# Mutating an antibody Fv against a Hymenobacter response regulator

The surface covered by this antibody Fv lay mainly on two helices of a response regulator receiver domain-containing protein from Hymenobacter. There, exposed leucine, isoleucine and phenylalanine side chains formed a hydrophobic patch, bordered by an asparagine and an arginine. All structures and effects on binding described here were computed, and none was measured.

Target sequence: MLKERHKIFVVDDDPFCLKLMENALRINGFEDVHSFESGATCLNALIEEPDIIFLDQVMDSVSGTDTLKAIKRFNPDIYVVFVSGQQQVEVAVESLKYGAFDYIVKDEQLTSKIGAVLAKILVVRTMLARQKPPRSSRLLSFFNLLSFTFTFLGGLSLFSH

Starting Fv: VH: EVQLLESGGGLVQPGGSLRLSCAASGFTFSDYTMNWVRQAPGKGLEWVSSIYEDDDDTYYADSLKGRFTISRDNSKNTLYLQMNSLRAEDTAVYYCARDDRAKLDIWGQGTLVTVSS VL: QSVLTQPPSASGTPGQRVTISCTGTSSDPVNMNHLSWYQQLPGTAPKLLIYGANKRHSGVPNRFSGSKSGTSASLAISGLRSEDFADYYCGTWNLITGKGVFGGGTRLEIK

Folding the sequences together gives this model.
Amino acid sequence: MLKERHKIFVVDDDPFCLKLMENALRINGFEDVHSFESGATCLNALIEEPDIIFLDQVMDSVSGTDTLKAIKRFNPDIYVVFVSGQQQVEVAVESLKYGAFDYIVKDEQLTSKIGAVLAKILVVRTMLARQKPPRSSRLLSFFNLLSFTFTFLGGLSLFSH
Amino acid sequence: EVQLLESGGGLVQPGGSLRLSCAASGFTFSDYTMNWVRQAPGKGLEWVSSIYEDDDDTYYADSLKGRFTISRDNSKNTLYLQMNSLRAEDTAVYYCARDDRAKLDIWGQGTLVTVSS
Amino acid sequence: QSVLTQPPSASGTPGQRVTISCTGTSSDPVNMNHLSWYQQLPGTAPKLLIYGANKRHSGVPNRFSGSKSGTSASLAISGLRSEDFADYYCGTWNLITGKGVFGGGTRLEIK
């Protein structure tokens, strides 16, 4: 039920990779999926208010890092997950400091890795929704959630790649 | 109640400098991108500058040619515009505005800057 | 360079409908999906009417509506009232460069 309500964007300039991502998301129970072949077309569509964006690290016209920065400038509440080739892991990890939630390496385990990251995102969103306190106390609630998330989930998505 | 209040405008000679301030209240200032927009007398709106919640992430209209610097002090809920090498064409009302997901949803009342001999 | 073009004036009769256009250029098209409309009453600051080309900001009457097609956007005002005679600006953002742009403004006058 919650999986079907999430609007997901997938951004990759390789149409084959878009199809792989679409199928992987569908296998994980997500059906509201929109694909884009460039950062620019993704940015133009942000008015549709996606919840989650899977973003290829390397793209010709607008880099994944620049696209991430523009997404977070538009709405910092959007969860962005980098999807990178094995040669680009160091760049993907560096991009986490610009506000990406996690990264995934494109390999044979893509579908299960997508499932794991989505599960972590859903847990974090559920916890934040239950803890919508007055804004003056949000920072303390956020730190409590981060501590619980790292303890309970082991921080696997942030460090498993 | 959400409010933005500009101050620091006034009369200045060409080549002079001026610093504008914008005091924010009623919202979490550090969560929002902030903008300066100006309007010359009898003319339209012109975007001047933006600063994202990170002080290093700043943007400027090309027409300024590096003469203006936007900054913010999140501990004081205050936005600033340092204007140097002022010219007659910089004469305008300067508005600060809150940016929420690519729209300017809250505006201040403006402060007048007049650059004249 | 992004440029938004508006007619410098429009005129209407109370109770009627008027539209105001905002057009980007084909050589440097502006993203119409993130276009906003602002109203400026004489002697006051602008205020947001429409965002995302066609979405009304909170508290804006239904007689204001927005639309887009290609590189062009329109603000429509139906049932014109005396308080609607004001200046209207379109504005948008290039999310990649981080730069904003406004149209030149349209003065809506009583005919």

Residues are numbered sequentially along each chain, without an antibody numbering scheme.

In the starting model, light-chain H34, K55, L95 and I96 covered the patch formed by target L43, L46, I47, V62 and F74, while light-chain N31 and N33 hydrogen-bonded to target N44. Heavy-chain R101 and A102 also rested on target F74. Heavy-chain Y52 and Y59 lay against target R73, which formed hydrogen bonds with Y59 and with the backbone of light-chain L95.

A script chose the mutations. Each mutant was built on and compared with the baseline, meaning the best design up to that point.

## 1. Light-chain L95E and G98W

Together, light-chain L95E and G98W were predicted to destabilize the complex greatly. In CDR-L3, L95 had nestled against target L43 and F74, and G98 had only grazed target R73. The mutant could not be placed reliably, so its contacts were unknown. A charge in the hydrophobic patch or a bulky ring in place of glycine could each have been responsible. The starting design remained the baseline.

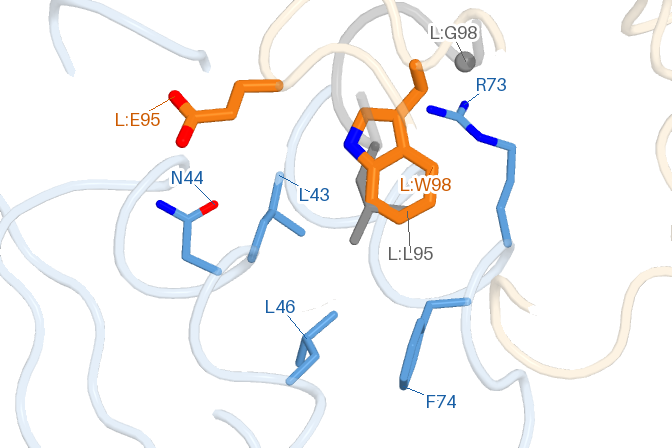
Light-chain L95E and G98W are overlaid on the baseline pose near target L43, R73 and F74, with old side chains in gray, new ones in orange and target residues in blue. Only one of the repeated predictions is pictured each time, with dashes for its possible hydrogen bonds; the text goes by what most predictions agree on, which may be fewer bonds.

## 2. Heavy-chain E53L

Predicted binding was stronger with heavy-chain E53L. The glutamate in CDR-H2 had scarcely reached target P76, whereas the leucine packed against it. A proline ring offers a nonpolar surface, which probably suited leucine better than a carboxylate that prefers to stay in water. This mutant became the baseline.

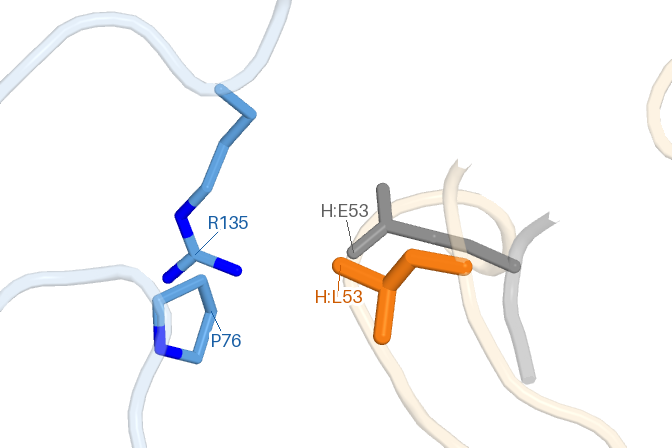
Heavy-chain E53L is shown with target P76 and R135.

## 3. Light-chain K55R and I96L

Light-chain K55R with I96L left predicted binding essentially unchanged. In CDR-L2, the arginine kept the lysine's contact with target I47 and added a hydrogen bond to that residue's backbone. In CDR-L3, I96 lay against target A40 and L43 in the current baseline. The leucine instead met target L43 and V62, and its backbone hydrogen-bonded to target R73. The added bonds brought no evident net benefit, and neither mutation was kept.

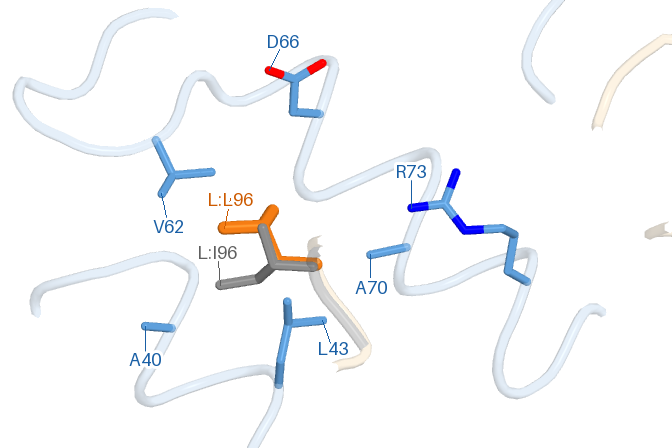
Light-chain I96L is shown among target A40, L43, V62 and R73.

## 4. Heavy-chain D54E

The heavy-chain D54E mutant was expected to bind about as well as the baseline. The CDR-H2 aspartate had made no lasting contact with the target, and the longer glutamate reached the backbone of target S137 to form a hydrogen bond. Such a bond may merely replace one with water. The baseline kept D54.

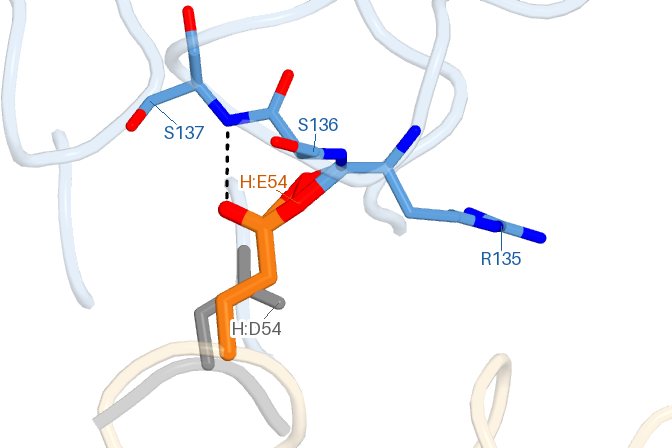
Heavy-chain D54E appears beside target R135, S136 and S137.

## 5. Heavy-chain T33A and R101K, light-chain I96L

Combining heavy-chain T33A and R101K with light-chain I96L was predicted to stabilize the complex. In CDR-H3, the lysine preserved the arginine's packing against target F74 and N75 and gained a salt bridge with target E49. The CDR-H1 alanine gave up the threonine's marginal contact with target R73. Light-chain L96 again traded target A40 for V62, stayed on L43 and bonded to R73 through its own backbone.

The salt bridge was a plausible source of the gain, especially as I96L had been part of a neutral pair, but no mutation here was tested alone. All three entered the baseline.

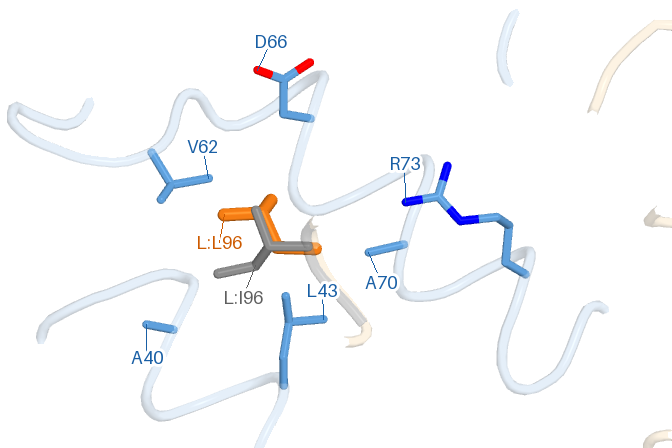
Light-chain I96L is drawn with target A40, L43, V62, D66, A70 and R73.

## 6. Heavy-chain Y52F

Heavy-chain Y52F made no appreciable difference to predicted binding. Phenylalanine lay against target R73 as the tyrosine had, suggesting that the hydroxyl contributed little at this CDR-H2 position. Either aromatic ring can offer a favorable face to an arginine. The tyrosine stayed in the baseline.

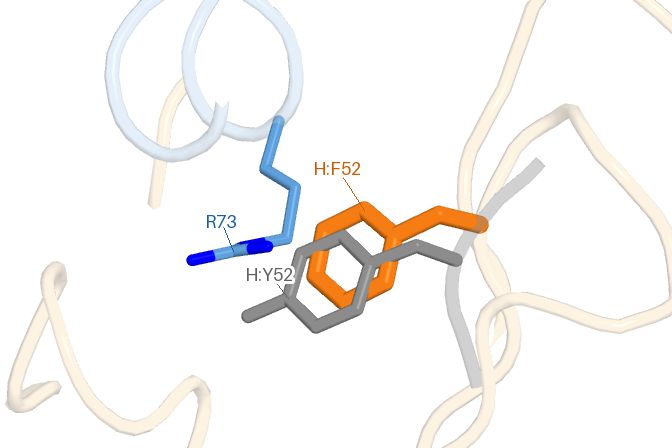
Heavy-chain Y52F is shown next to target R73.

## 7. Heavy-chain Y52V and D57N

With heavy-chain Y52V and D57N, the Fv was expected to be a weaker binder. Valine still touched target R73, while the asparagine lost the aspartate's faint contact with it. Elsewhere, R73 changed partners. It lost its hydrogen bonds to heavy-chain Y59 and the backbones of light-chain L95 and L96. In exchange, it gained a hydrogen bond with heavy-chain S50, a salt bridge with heavy-chain D99 and packing against light-chain W93.

Removing the aromatic ring may have let the arginine settle into a less favorable arrangement, although losing the nearby negative charge could also have mattered. Both mutations were discarded.

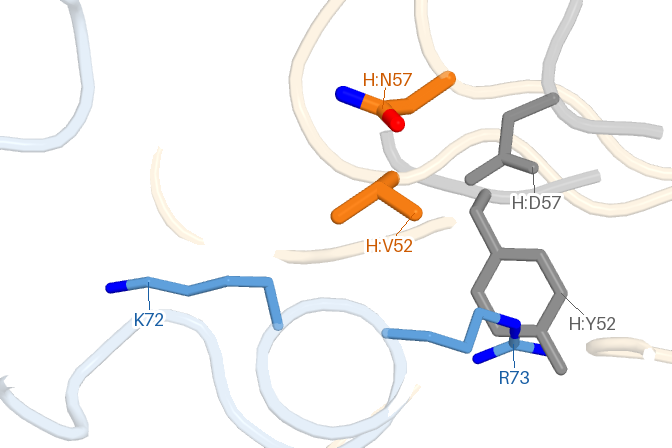
Heavy-chain Y52V and D57N are shown with target K72 and R73.

## 8. Heavy-chain Y52V, light-chain N31K and L95F

Predicted binding was weaker for the mutant carrying heavy-chain Y52V and light-chain N31K and L95F. The CDR-L1 lysine lost the asparagine's contact with target N44. Light-chain F95 stayed on target F74, but exchanged L43 for A70 and no longer made the backbone hydrogen bond to R73.

Target R73, still touching the valine, again lost its bonds to heavy-chain Y59 and light-chain L96 and turned to heavy-chain S50 and D99. This repetition pointed to Y52V as the cause of the rearrangement, though the penalty could not be divided among the mutations. The baseline was unchanged.

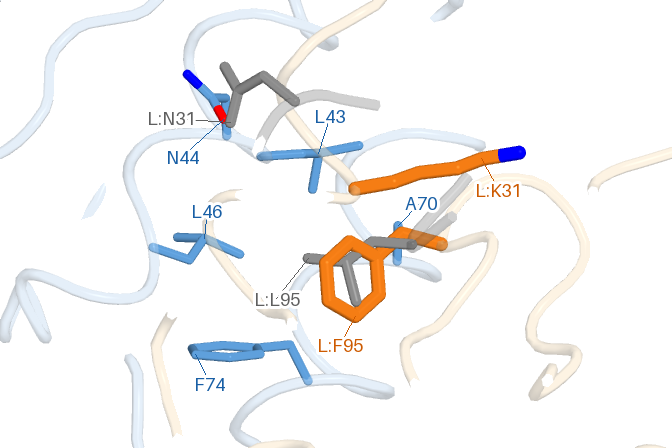
Light-chain L95F and N31K appear with target L43, N44, A70 and F74.

## 9. Heavy-chain Y59F, light-chain P29K and L95K

Heavy-chain Y59F together with light-chain P29K and L95K was predicted to destabilize the complex severely. No dependable model of the bound mutant emerged, leaving only the old contacts as clues. Y59F removed the hydroxyl available to bond with target R73, and L95K put a charge where leucine had met target L43 and F74. Light-chain P29 had no persistent target contact, but may have helped shape CDR-L1. None of these mutations was carried forward.

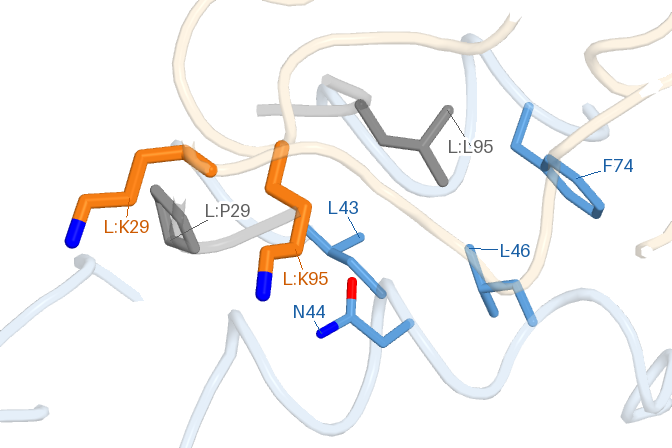
Light-chain L95K and P29K are overlaid on the baseline pose near target L43, N44, L46 and F74.

## 10. Light-chain L95I

The light-chain L95I mutant was expected to be a much weaker binder. Isoleucine kept contact with target L43 and picked up A70, but lost both the packing against F74 and the backbone hydrogen bond to R73.

Leucine and isoleucine are equal in size and similarly hydrophobic, but isoleucine branches closer to the backbone. This isolated change therefore suggested that the site depended on side-chain shape as well as nonpolar character. The baseline retained leucine.

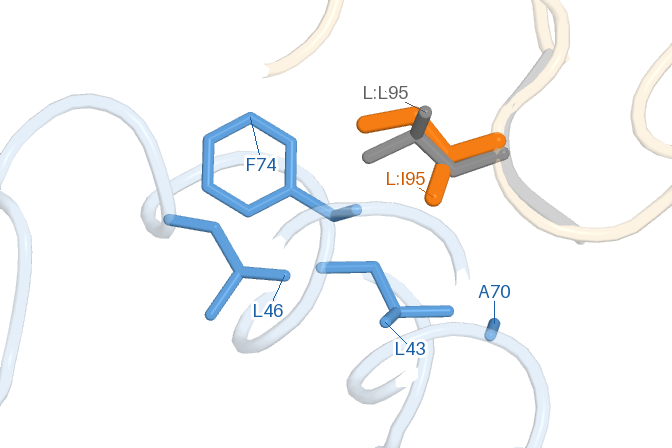
Light-chain L95I is shown among target L43, L46, A70 and F74.

## 11. Heavy-chain D54S, light-chain G98P

Pairing heavy-chain D54S with light-chain G98P made predicted binding stronger. Proline packed against target R73, which glycine had only brushed. The serine made a glancing contact with target L139, where the aspartate had had no regular partner, and heavy-chain D31 gained a hydrogen bond to the backbone of target R135.

Proline may have added useful surface while stiffening CDR-L3, and serine may have let the heavy chain settle near R135. Their separate effects were unresolved, and both joined the baseline.

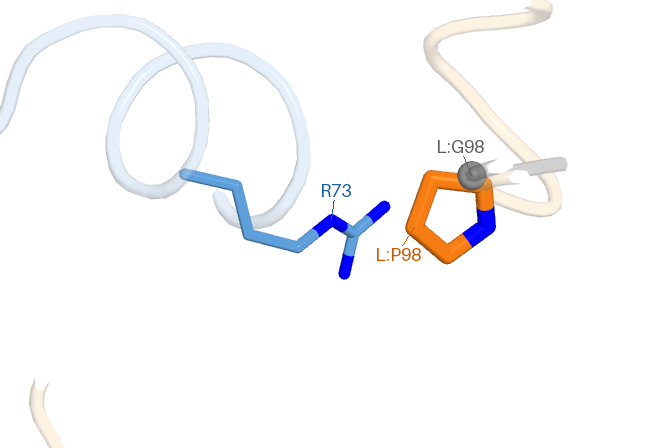
Light-chain G98P is drawn beside target R73.

## 12. Heavy-chain A102P, light-chain P98A

Heavy-chain A102P with light-chain P98A was predicted neither to stabilize nor to destabilize the complex. The CDR-H3 proline kept contact with target F74 and also reached I47, but neighboring heavy-chain K101 lost its salt bridge with target E49 and its packing against N75. These changes may have offset each other. Light-chain A98 still rested on target R73, as proline had. The baseline stood.

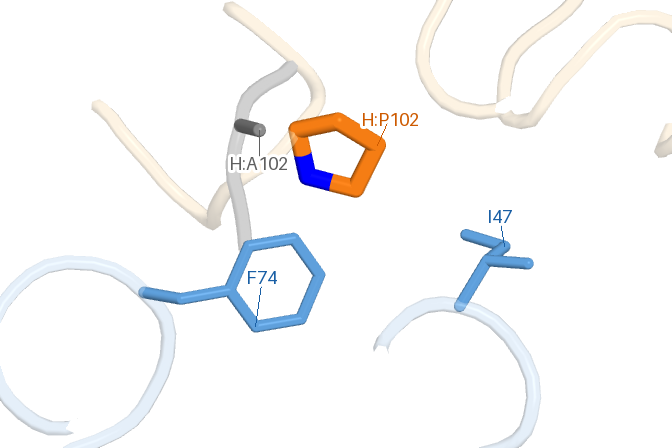
Heavy-chain A102P is shown with target I47 and F74.

## 13. Light-chain W93F and P98A

Predicted binding stayed about level after light-chain W93F and P98A. Neither aromatic residue at position 93 engaged the target consistently, and alanine again preserved the contact with target R73. Its presence in two neutral mutants suggested that position 98 did not strictly require a proline ring. Neither mutation was adopted.

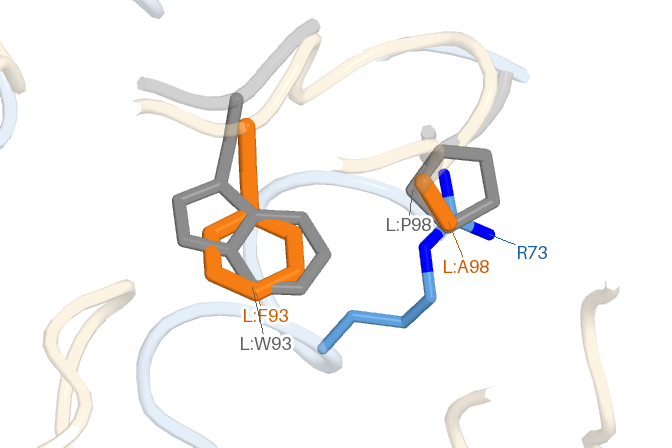
Light-chain P98A and W93F appear with target R73.

## 14. Light-chain N33F, L95T and L96K

Light-chain N33F, L95T and L96K gave far weaker predicted binding. The mutant's position on the target was too uncertain to assign contacts. Phenylalanine could not reproduce the asparagine's hydrogen bond to the backbone of target N44. Threonine, which branches like isoleucine, replaced the leucine on target F74, and lysine brought a charge to the position facing target L43 and V62. Any of these could have contributed, and the mutant was set aside.

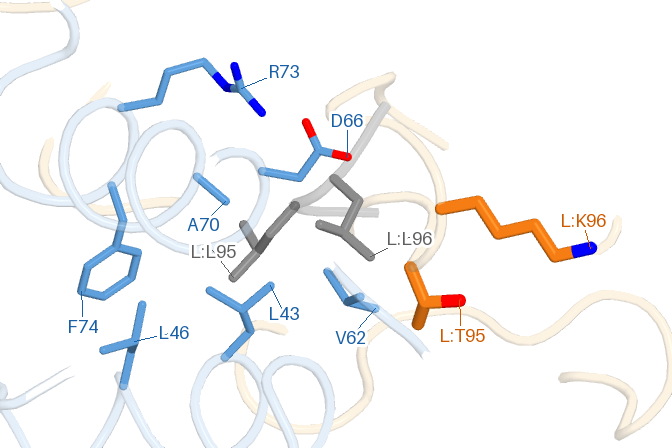
Light-chain L96K and L95T are overlaid on the baseline pose near target L43, V62, R73 and F74.

## The resulting design

The best design was mutant 11, which was expected to be a much stronger binder than the starting Fv and had a confidently modelled interface. It carried heavy-chain T33A, E53L, D54S and R101K, and light-chain I96L and G98P.

Final Fv: VH: EVQLLESGGGLVQPGGSLRLSCAASGFTFSDYAMNWVRQAPGKGLEWVSSIYLSDDDTYYADSLKGRFTISRDNSKNTLYLQMNSLRAEDTAVYYCARDDKAKLDIWGQGTLVTVSS VL: QSVLTQPPSASGTPGQRVTISCTGTSSDPVNMNHLSWYQQLPGTAPKLLIYGANKRHSGVPNRFSGSKSGTSASLAISGLRSEDFADYYCGTWNLLTPKGVFGGGTRLEIK

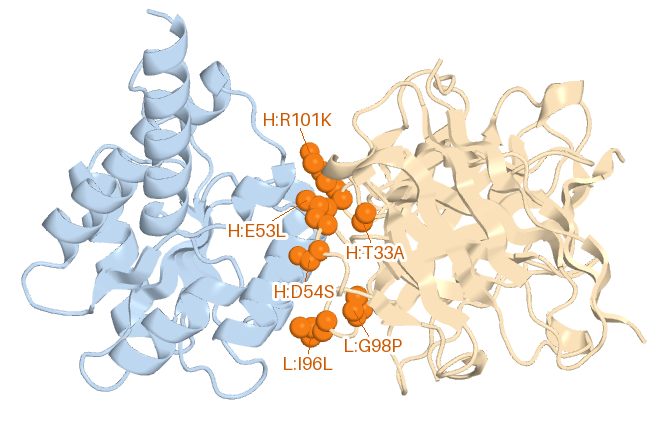
The whole final complex is shown with the target in pale blue, the binder in pale orange and the side chains that differ from the start as orange spheres.

## What this target wants from a binder

The predictions favored closely fitting nonpolar side chains over target L43 and F74, most clearly leucine at light-chain position 95. Every mutant that replaced it had weaker predicted binding, although only isoleucine was tested alone. Light-chain H34, Y51, K55 and L96 and heavy-chain A102 completed the cover of the patch, with light-chain N31 and N33 supplying hydrogen bonds to target N44.

Around target R73, the favored arrangement had an aromatic ring at heavy-chain position 52 and hydrogen bonds from heavy-chain Y59 and the CDR-L3 backbone, with proline or alanine at light-chain position 98. At the edges, the predictions favored leucine at heavy-chain position 53, which ended up against target P76, R135 and S136. Less certainly, they favored lysine at heavy-chain position 101, within reach of target E49.

They argued against reshaping light-chain L95 and, on the evidence of combined mutations, against placing charges over target L43 or shrinking heavy-chain Y52 to valine. An added hydrogen bond or salt bridge did not reliably strengthen predicted binding, particularly when existing contacts were lost in exchange.